The target is a DUF3316 domain-containing protein from an uncultured Psychromonas sp.

Target sequence, which may be a single domain of the protein: MRMTTIKTALIASTMAILSTQAFASNTTTHQATRVVPTADMTSKAAAYDLAFDKLAILKTASPTELNNDLGRVAVNYPNSVELNDGAYITVAEKMNANGNTVYTGLVNVSVTFDMAD

Starting nanobody (VHH), numbered sequentially along the chain: QVQLVESGGGLVQAGGSLRLSCGASGTISSFNSMGWYRQASGKQRELVASIVNSGSTLYADSVKGRFTISRDNAKNTVYLQMNSLKPEDTAVYYCKASSWEGDYRYTYWGQGTQVTVSS

Here is the predicted structure of the unmutated complex.
């Protein structure tokens, strides 16, 4: 990665200074999607309600809490994680091994985060 | 018409405990979910805890292990036991409940009760 870049003949005076100069962090912004499941519920209404509440938690989580909840999407810069607009909830209907219908709430989100170059 | 009324707020020293209650009145027979939100001055309202009618619960990370939500379905009442209180728990606490009519979800809010935790 080049320093960005041309700053610096100033730095003939500041090459030792560039050896002391503030480095700009070289990062790239990425996006990821994640699906966060709830516990299985016996009704669709309960699955939607629990998923809505899980989304509410994510919307006010700190960046590091959000990163942890979403499987550590950002390894180098966990504080860079931000929840994007447009989250939505779905419910998966399943039959469990006992033959009973259950419902899983699914919180569908996308996040923006930084990675080292 | 549904009304949610919170009680149990107040002033408490850090490390202390409070129990919030929220009762419902009106023409609705039961709620699918009930819960507690809080809003500190200058901050977004945030979910603290919720409980669905089957008993499954959800907690914000900041309160796990310290707060316990429970409900009495027969009374349409939800409780929040708050232990090991910290100054950062200071907020107005709002009761929330939801019901479903067919595919439509209706949300009801209480008026709020102040919780103040002094250091």
């Amino acid at each position: 990665m080049r320093m960005t870049t041309i700053k610096t003949a100033l730095i003939a005076s500041t090459m030792a200074i560039l050896s002391t100069q503030a480095f700009a962090s070289n990062t790239t912004t990425h996006q990821a999607t994640r699906v966060v499941p709830t516990a299985d519920m016996t009704s669709k209404a309960a699955a939607y309600d629990l998923a809505f509440d899980k989304l509410a938690i994510l919307k006010t989580a700190s960046p590091t809490e959000l990163n942890n909840d979403l499987g550590r999407v950002a390894v180098n810069y966990p504080n860079s994680v931000e929840l994007n607009d447009g989250a939505y909830i779905t419910v998966a209907e399943k039959m469990n091994a006992n033959g009973n219908t259950v419902y899983t709430g699914l919180v569908n989100v996308s996040v923006t985060f930084d990675m080292a170059d | 018409q549904v009304q949610l009324v919170e009680s149990g707020g107040g002033l408490v020293q850090a490390g202390g405990s409070l129990r919030l209650s929220c009762g419902a009145s009106g023409t609705i027979s039961s709620f699918n979910s009930m819960g507690w939100y809080r809003q500190a001055s200058g901050k977004q309202r945030e979910l603290v805890a919720s409980i669905v009618n089957s008993g499954s619960t959800l907690y914000a990370d900041s309160v796990k292990g310290r707060f316990t939500i429970s409900r009495d379905n027969a009374k349409n009442t939800v409780y929040l036991q708050m232990n090991s209180l910290k100054p950062e728990d200071t907020a107005v606490y709002y009761c929330k409940a939801s019901s479903w009519e067919g595919d439509y979800r209706y949300t009801y809010w209480g008026q709020g009760t102040q919780v103040t935790v002094s250091s």

Every structure and outcome here comes from a structure prediction model, and no binding has been measured.

## Candidate 1: S98→A

With S98→A in the binder's CDR3, predicted binding is essentially unchanged. The serine forms a hydrogen bond with target D49, whereas alanine has no hydroxyl and makes no consistent contact with the target. That bond therefore appears dispensable, perhaps because binder W100 and R105 also engage D49. The starting design remains the parent, the design on which the next replacement is made and against which it is judged.

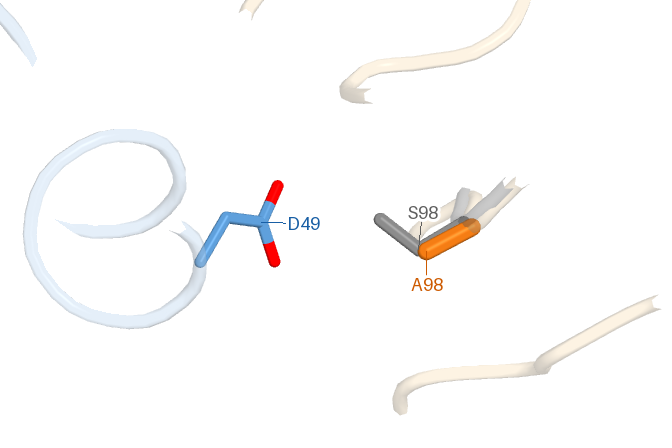
Binder S98→A beside target D49, with the old side chain in gray, the new one in orange and the target's residues in blue. The close-ups each come from a single predicted structure, whose polar contacts are dashed; a bond that most other predictions lack is treated as absent in the text.

## Candidate 2: S98→Y

At the same position, S98→Y is predicted to improve binding. The serine's hydrogen bond to target D49 gives way to a ring that lies against D49 and F52, along with a hydrogen bond to target D53. Tyrosine offers both a broad face and a distant hydroxyl, which suits a helix where an aromatic residue sits among acidic ones. Since alanine makes little difference here, the gain probably comes from what tyrosine adds. This candidate becomes the parent.

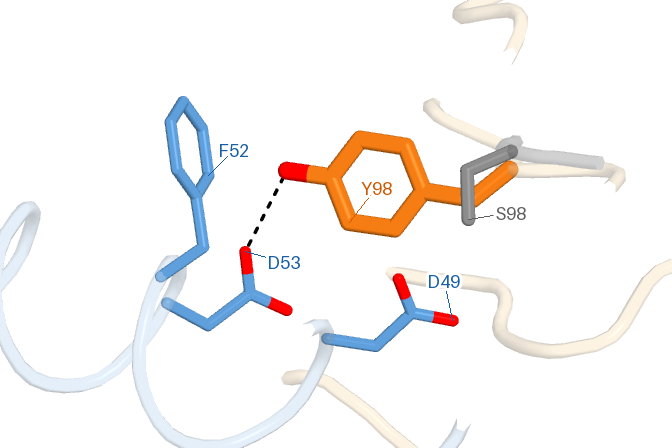
Binder S98→Y with target D49, F52 and D53.

## Candidate 3: W100→F

The CDR3 replacement W100→F is strongly disfavored by the calculation. Tryptophan rests against target A45, Y48 and D49 and forms a hydrogen bond with D49. Phenylalanine still reaches A45 and Y48, but its smaller ring has no donor and loses D49 altogether. The parent's hydrogen bond from binder S33 to D49 also disappears, suggesting that the tryptophan helps position other parts of the interface. The parent keeps W100.

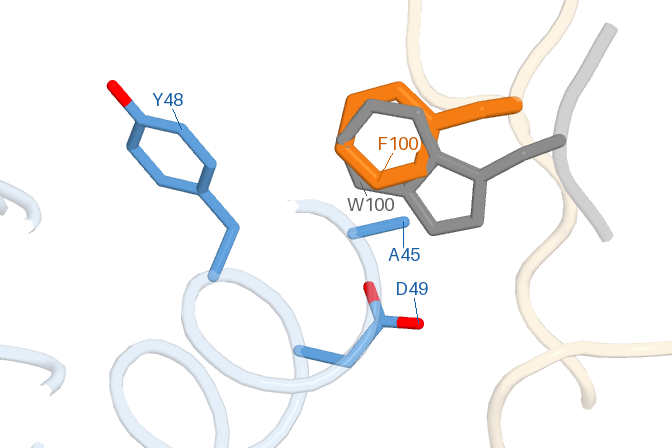
Binder W100→F with target A45, Y48 and D49.

## Candidate 4: S50→R

In CDR2, S50→R is predicted to destabilize the complex severely. The parent's serine sits against target D53 and forms a hydrogen bond with it. Arginine could in principle pair with that aspartate, but the model finds no reliable binding position for this candidate, so its contacts cannot be assessed. A likely explanation is that the long side chain does not fit where serine already reaches its partner. The replacement is dropped.

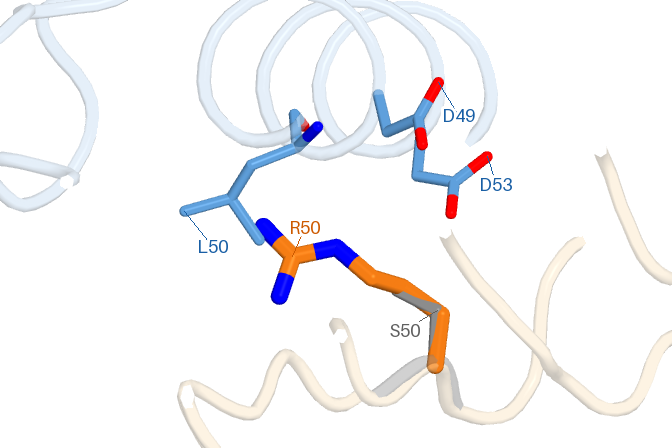
Binder S50→R, overlaid on the parent's pose, with target D49, L50 and D53.

## Candidate 5: R105→K

Predicted binding is sharply reduced by R105→K in CDR3. Arginine makes a salt bridge with target D49 while lying against target F52; with lysine, the placement of the binder becomes uncertain. Both residues are positive, so charge alone does not seem sufficient. Arginine's flat guanidinium group can meet a carboxylate and an aromatic ring together, a geometry that lysine's compact amine may not reproduce. R105 stays.

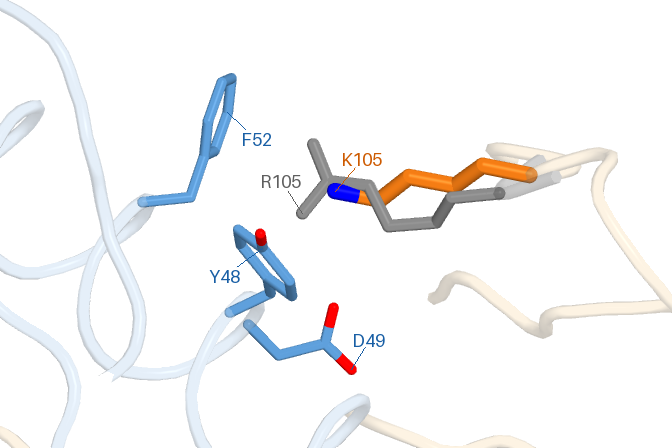
Binder R105→K, overlaid on the parent's pose, with target Y48, D49 and F52.

## Candidate 6: L58→W

The candidate carrying L58→W in CDR2 is far inferior by the score. In the parent, leucine nestles against target L50, D53 and K54, where it can cover the nonpolar portions of these side chains. The tryptophan variant yields no dependable model of the complex. Its large, rigid ring may be too much for a space that leucine already fills, although no contacts are available to confirm this. The parent retains L58.

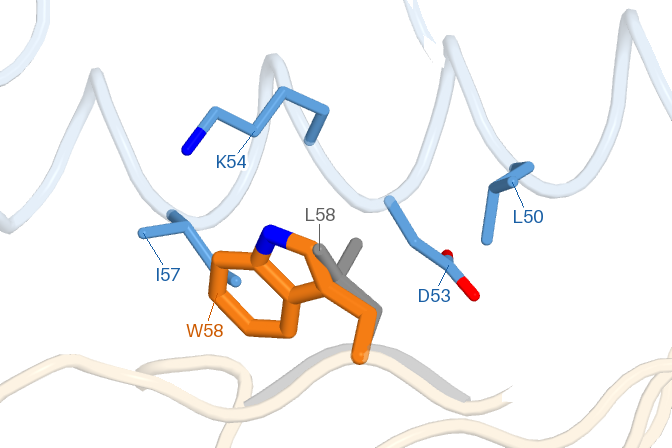
Binder L58→W, overlaid on the parent's pose, with target L50, D53, K54 and I57.

## Candidate 7: R105→G

Back in CDR3, R105→G is predicted to impair binding greatly. Glycine has no side chain to supply the salt bridge to target D49 or the contact with target F52, and the model cannot place the binder with confidence. Added loop flexibility could contribute, but lysine fares badly too, so the simpler inference is that arginine's own interactions are needed. The parent is kept.

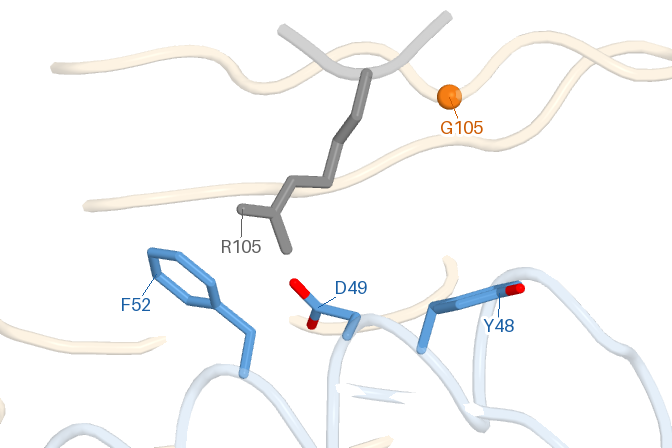
Binder R105→G with target Y48, D49 and F52.

## Candidate 8: W100→Y

With W100→Y in CDR3, predicted binding is greatly reduced. Tyrosine preserves the tryptophan's contacts with target A45 and D49, including a hydrogen bond to D49, but no longer reaches target Y48. As with phenylalanine, binder S33 loses its hydrogen bond to D49. Phenylalanine keeps Y48 and tyrosine keeps D49, yet neither suffices, which suggests that the larger indole is needed to span both. W100 is retained.

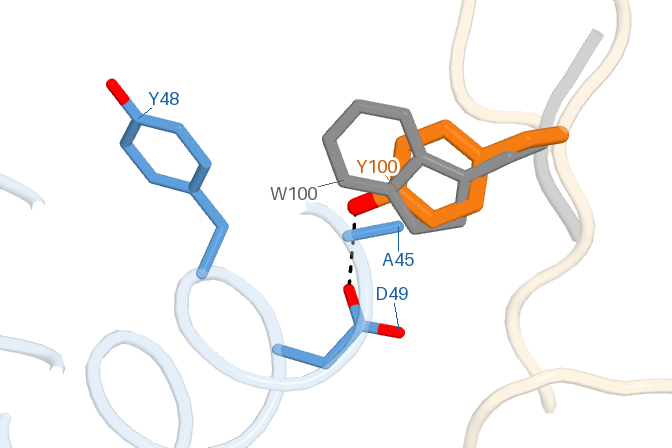
Binder W100→Y with target A45, Y48 and D49.

## Candidate 9: S33→W

The calculation heavily disfavors S33→W in CDR1. The parent's serine lies close against target D49 and forms a hydrogen bond with it, while the tryptophan variant has no trustworthy bound arrangement. Binder Y98, W100 and R105 already surround this aspartate, so crowding is a plausible cause, possibly compounded by loss of the hydroxyl. The replacement is not carried forward.

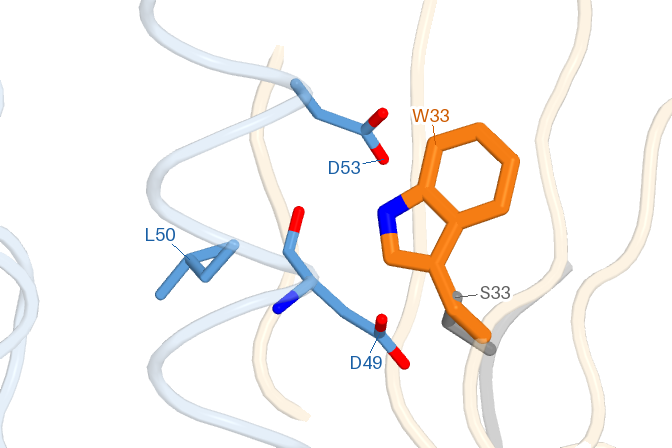
Binder S33→W, overlaid on the parent's pose, with target D49, L50 and D53.

## Candidate 10: S54→E

In CDR2, S54→E is predicted to stabilize the complex. Serine only grazes target M41. The longer glutamate lies along M41 and T42 and forms hydrogen bonds with the T42 side chain and the backbone of T42 and S43. These loop residues lead into a helix, where exposed backbone amides often make good partners for a carboxylate, and that probably explains the gain. Elsewhere, framework Q44 comes into contact with target T60. The new parent carries E54 alongside Y98.

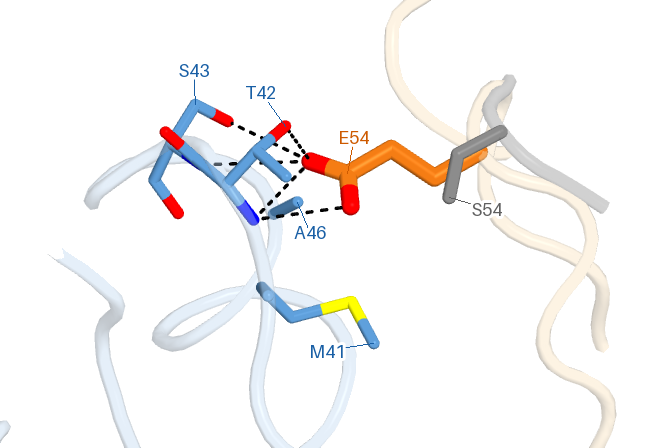
Binder S54→E with target M41, T42, S43 and A46.

## Candidate 11: E54→L

Following this with E54→L gives a candidate that is inferior by the score. Leucine cannot make the glutamate's hydrogen bonds to target T42 and S43, and it only brushes M41 and T42. Binder Y98 gains a close contact with target D53, but this does not compensate. Taken with serine, the result suggests that the site rewards a polar group with enough reach, rather than bulk alone. E54 stays in the parent.

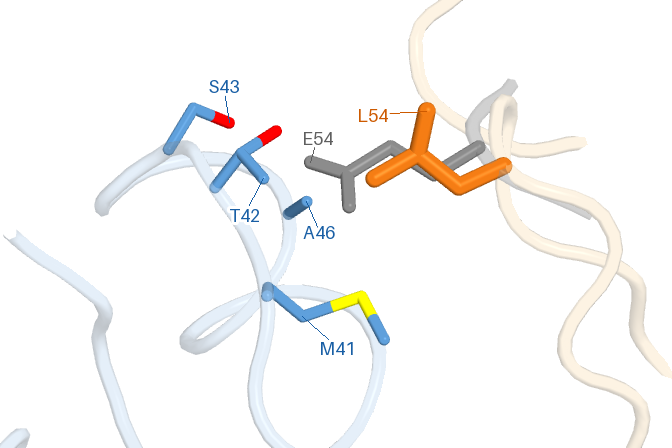
Binder E54→L with target M41, T42, S43 and A46.

## Candidate 12: S99→E

The CDR3 replacement S99→E leaves predicted binding about the same. Neither serine nor glutamate maintains a contact with the target, even though the neighboring binder residues Y98 and W100 both do. This side chain probably faces away from the interface, which would explain why an added negative charge is tolerated. Binder L58 picks up a contact with target I57, with no evident benefit. The parent keeps S99.

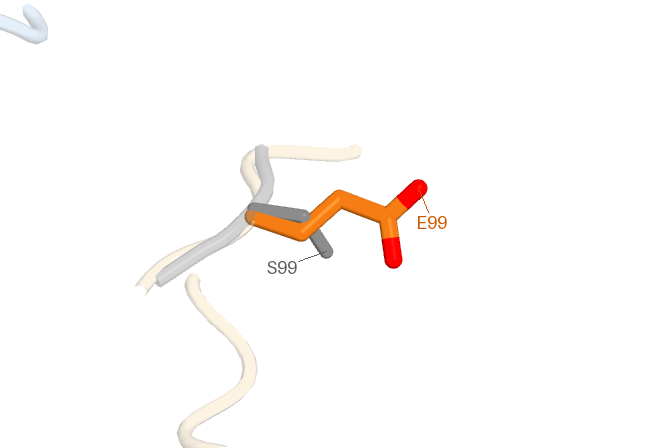
Binder S99→E, with no target residue near enough to be drawn.

## Candidate 13: N32→G

N32→G in CDR1 is favored by the calculation. Asparagine makes only glancing contact with target A45 and D49, and glycine merely skims D49, so direct contacts do not explain the gain. The changes lie elsewhere: the backbone of binder S33 gains a hydrogen bond to D49, binder L58 meets target I57, and binder S56 loses its contact with target M41. Glycine's small size and conformational freedom may let CDR1 turn its backbone toward the aspartate. G32 joins E54 and Y98 in the new parent.

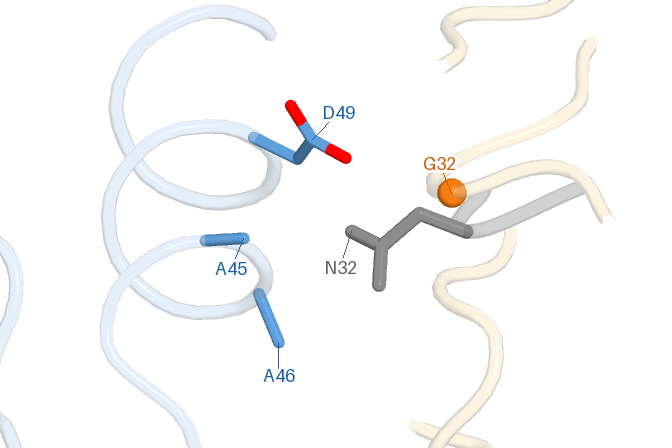
Binder N32→G with target A45, A46 and D49.

## Candidate 14: G32→K

At that same CDR1 position, G32→K is predicted to impair binding. Where glycine hardly meets target D49, lysine settles against target A45 without forming a salt bridge, and binder Y98 gains contact with target D53. However, the backbone hydrogen bond from binder S33 to D49 is lost, and binder E54 gives up a hydrogen bond to target S43 and its contact with A46. Both asparagine and lysine lack the S33 backbone bond, supporting the idea that a side chain here hinders the preferred loop shape. G32 is kept.

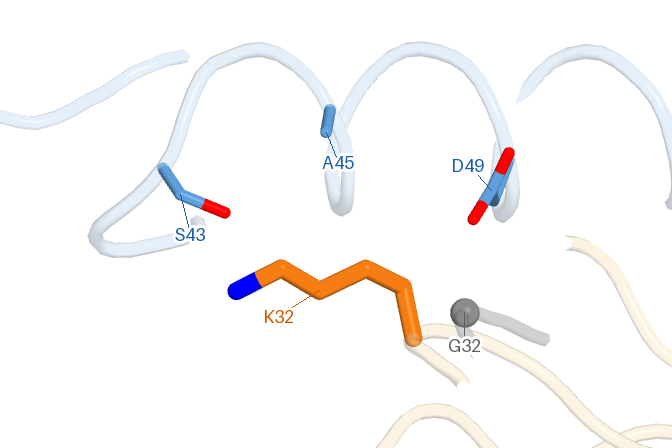
Binder G32→K with target S43, A45 and D49.

## Candidate 15: Y59→F

For Y59→F in CDR2, the score shows no real difference from the parent. Either ring makes only marginal contact with target I57. The tyrosine hydroxyl has no hydrogen-bonding partner on the target, so its removal appears to cost little. The parent continues with Y59.

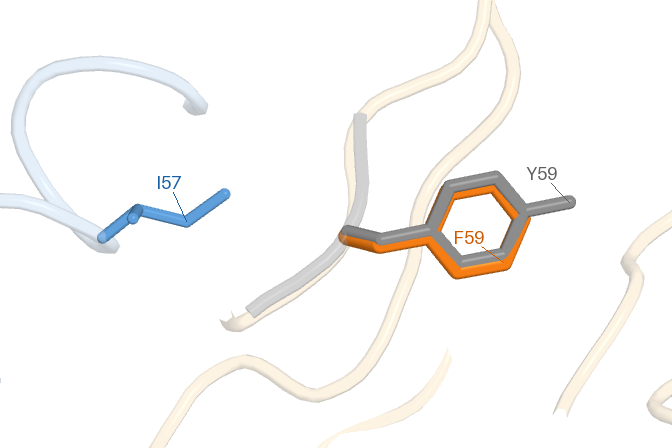
Binder Y59→F with target I57.

## Candidate 16: R105→W

In CDR3, R105→W is predicted to destabilize the complex markedly. Tryptophan maintains the contact with target F52 but cannot replace the salt bridge to D49. Other interactions go too: binder S56 leaves target L50, binder K96 loses its salt bridge to D53, and W100 no longer rests against D49. With lysine offering charge and tryptophan offering a flat surface, the inference is that this position needs the combination found in arginine. The replacement is discarded.

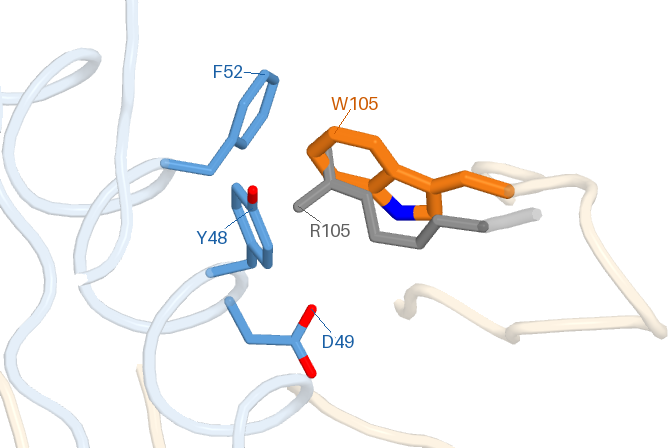
Binder R105→W with target Y48, D49 and F52.

## The resulting design

The best design is candidate 13, which combines N32→G, S54→E and S98→Y. It is far superior to the starting nanobody by the score, and its interface is predicted with confidence.

Final sequence: QVQLVESGGGLVQAGGSLRLSCGASGTISSFGSMGWYRQASGKQRELVASIVNEGSTLYADSVKGRFTISRDNAKNTVYLQMNSLKPEDTAVYYCKAYSWEGDYRYTYWGQGTQVTVSS

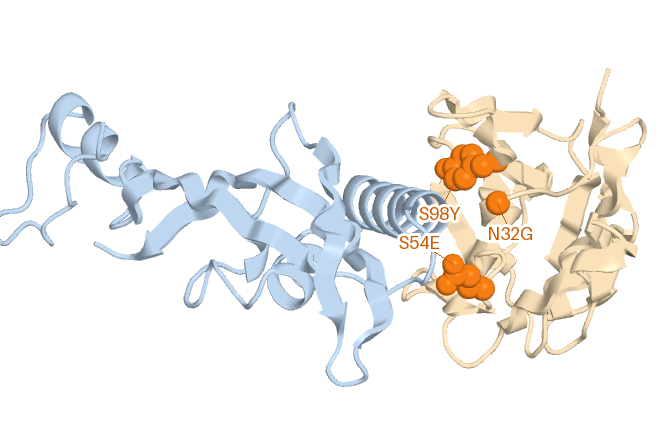
The whole final complex, with the target in pale blue, the binder in pale orange and the side chains that differ from the start as orange spheres.

## What the predictions favor

The modelled interface centers on target D49 and D53 and the helical surface around them. The predictions favor side chains that combine a broad face with a polar interaction: binder W100 across A45, Y48 and D49, R105 between D49 and F52, and Y98 over D49 and F52 with a hydrogen bond to D53. Binder K96 also pairs with D53, though it is untested by replacement.

Close to these aspartates, small hydrogen-bonding residues are preferred at binder positions 33 and 50, with glycine at 32. Leucine at 58 suits the surface of target L50, K54 and I57, and glutamate at 54 suits the backbone and hydroxyl groups of the T42 and S43 loop. Framework L47, Q44 and E46 extend the interface toward A56, I57 and T60. Binder D61 sits near the like-charged target E65, and the effect of changing it is unknown.

The calculations argue against bulky replacements at 33, 50 and 58, smaller aromatics at 100, lysine at 32, leucine at 54, and giving up R105, even for lysine. The replacements tried at 59 and 99 make little predicted difference.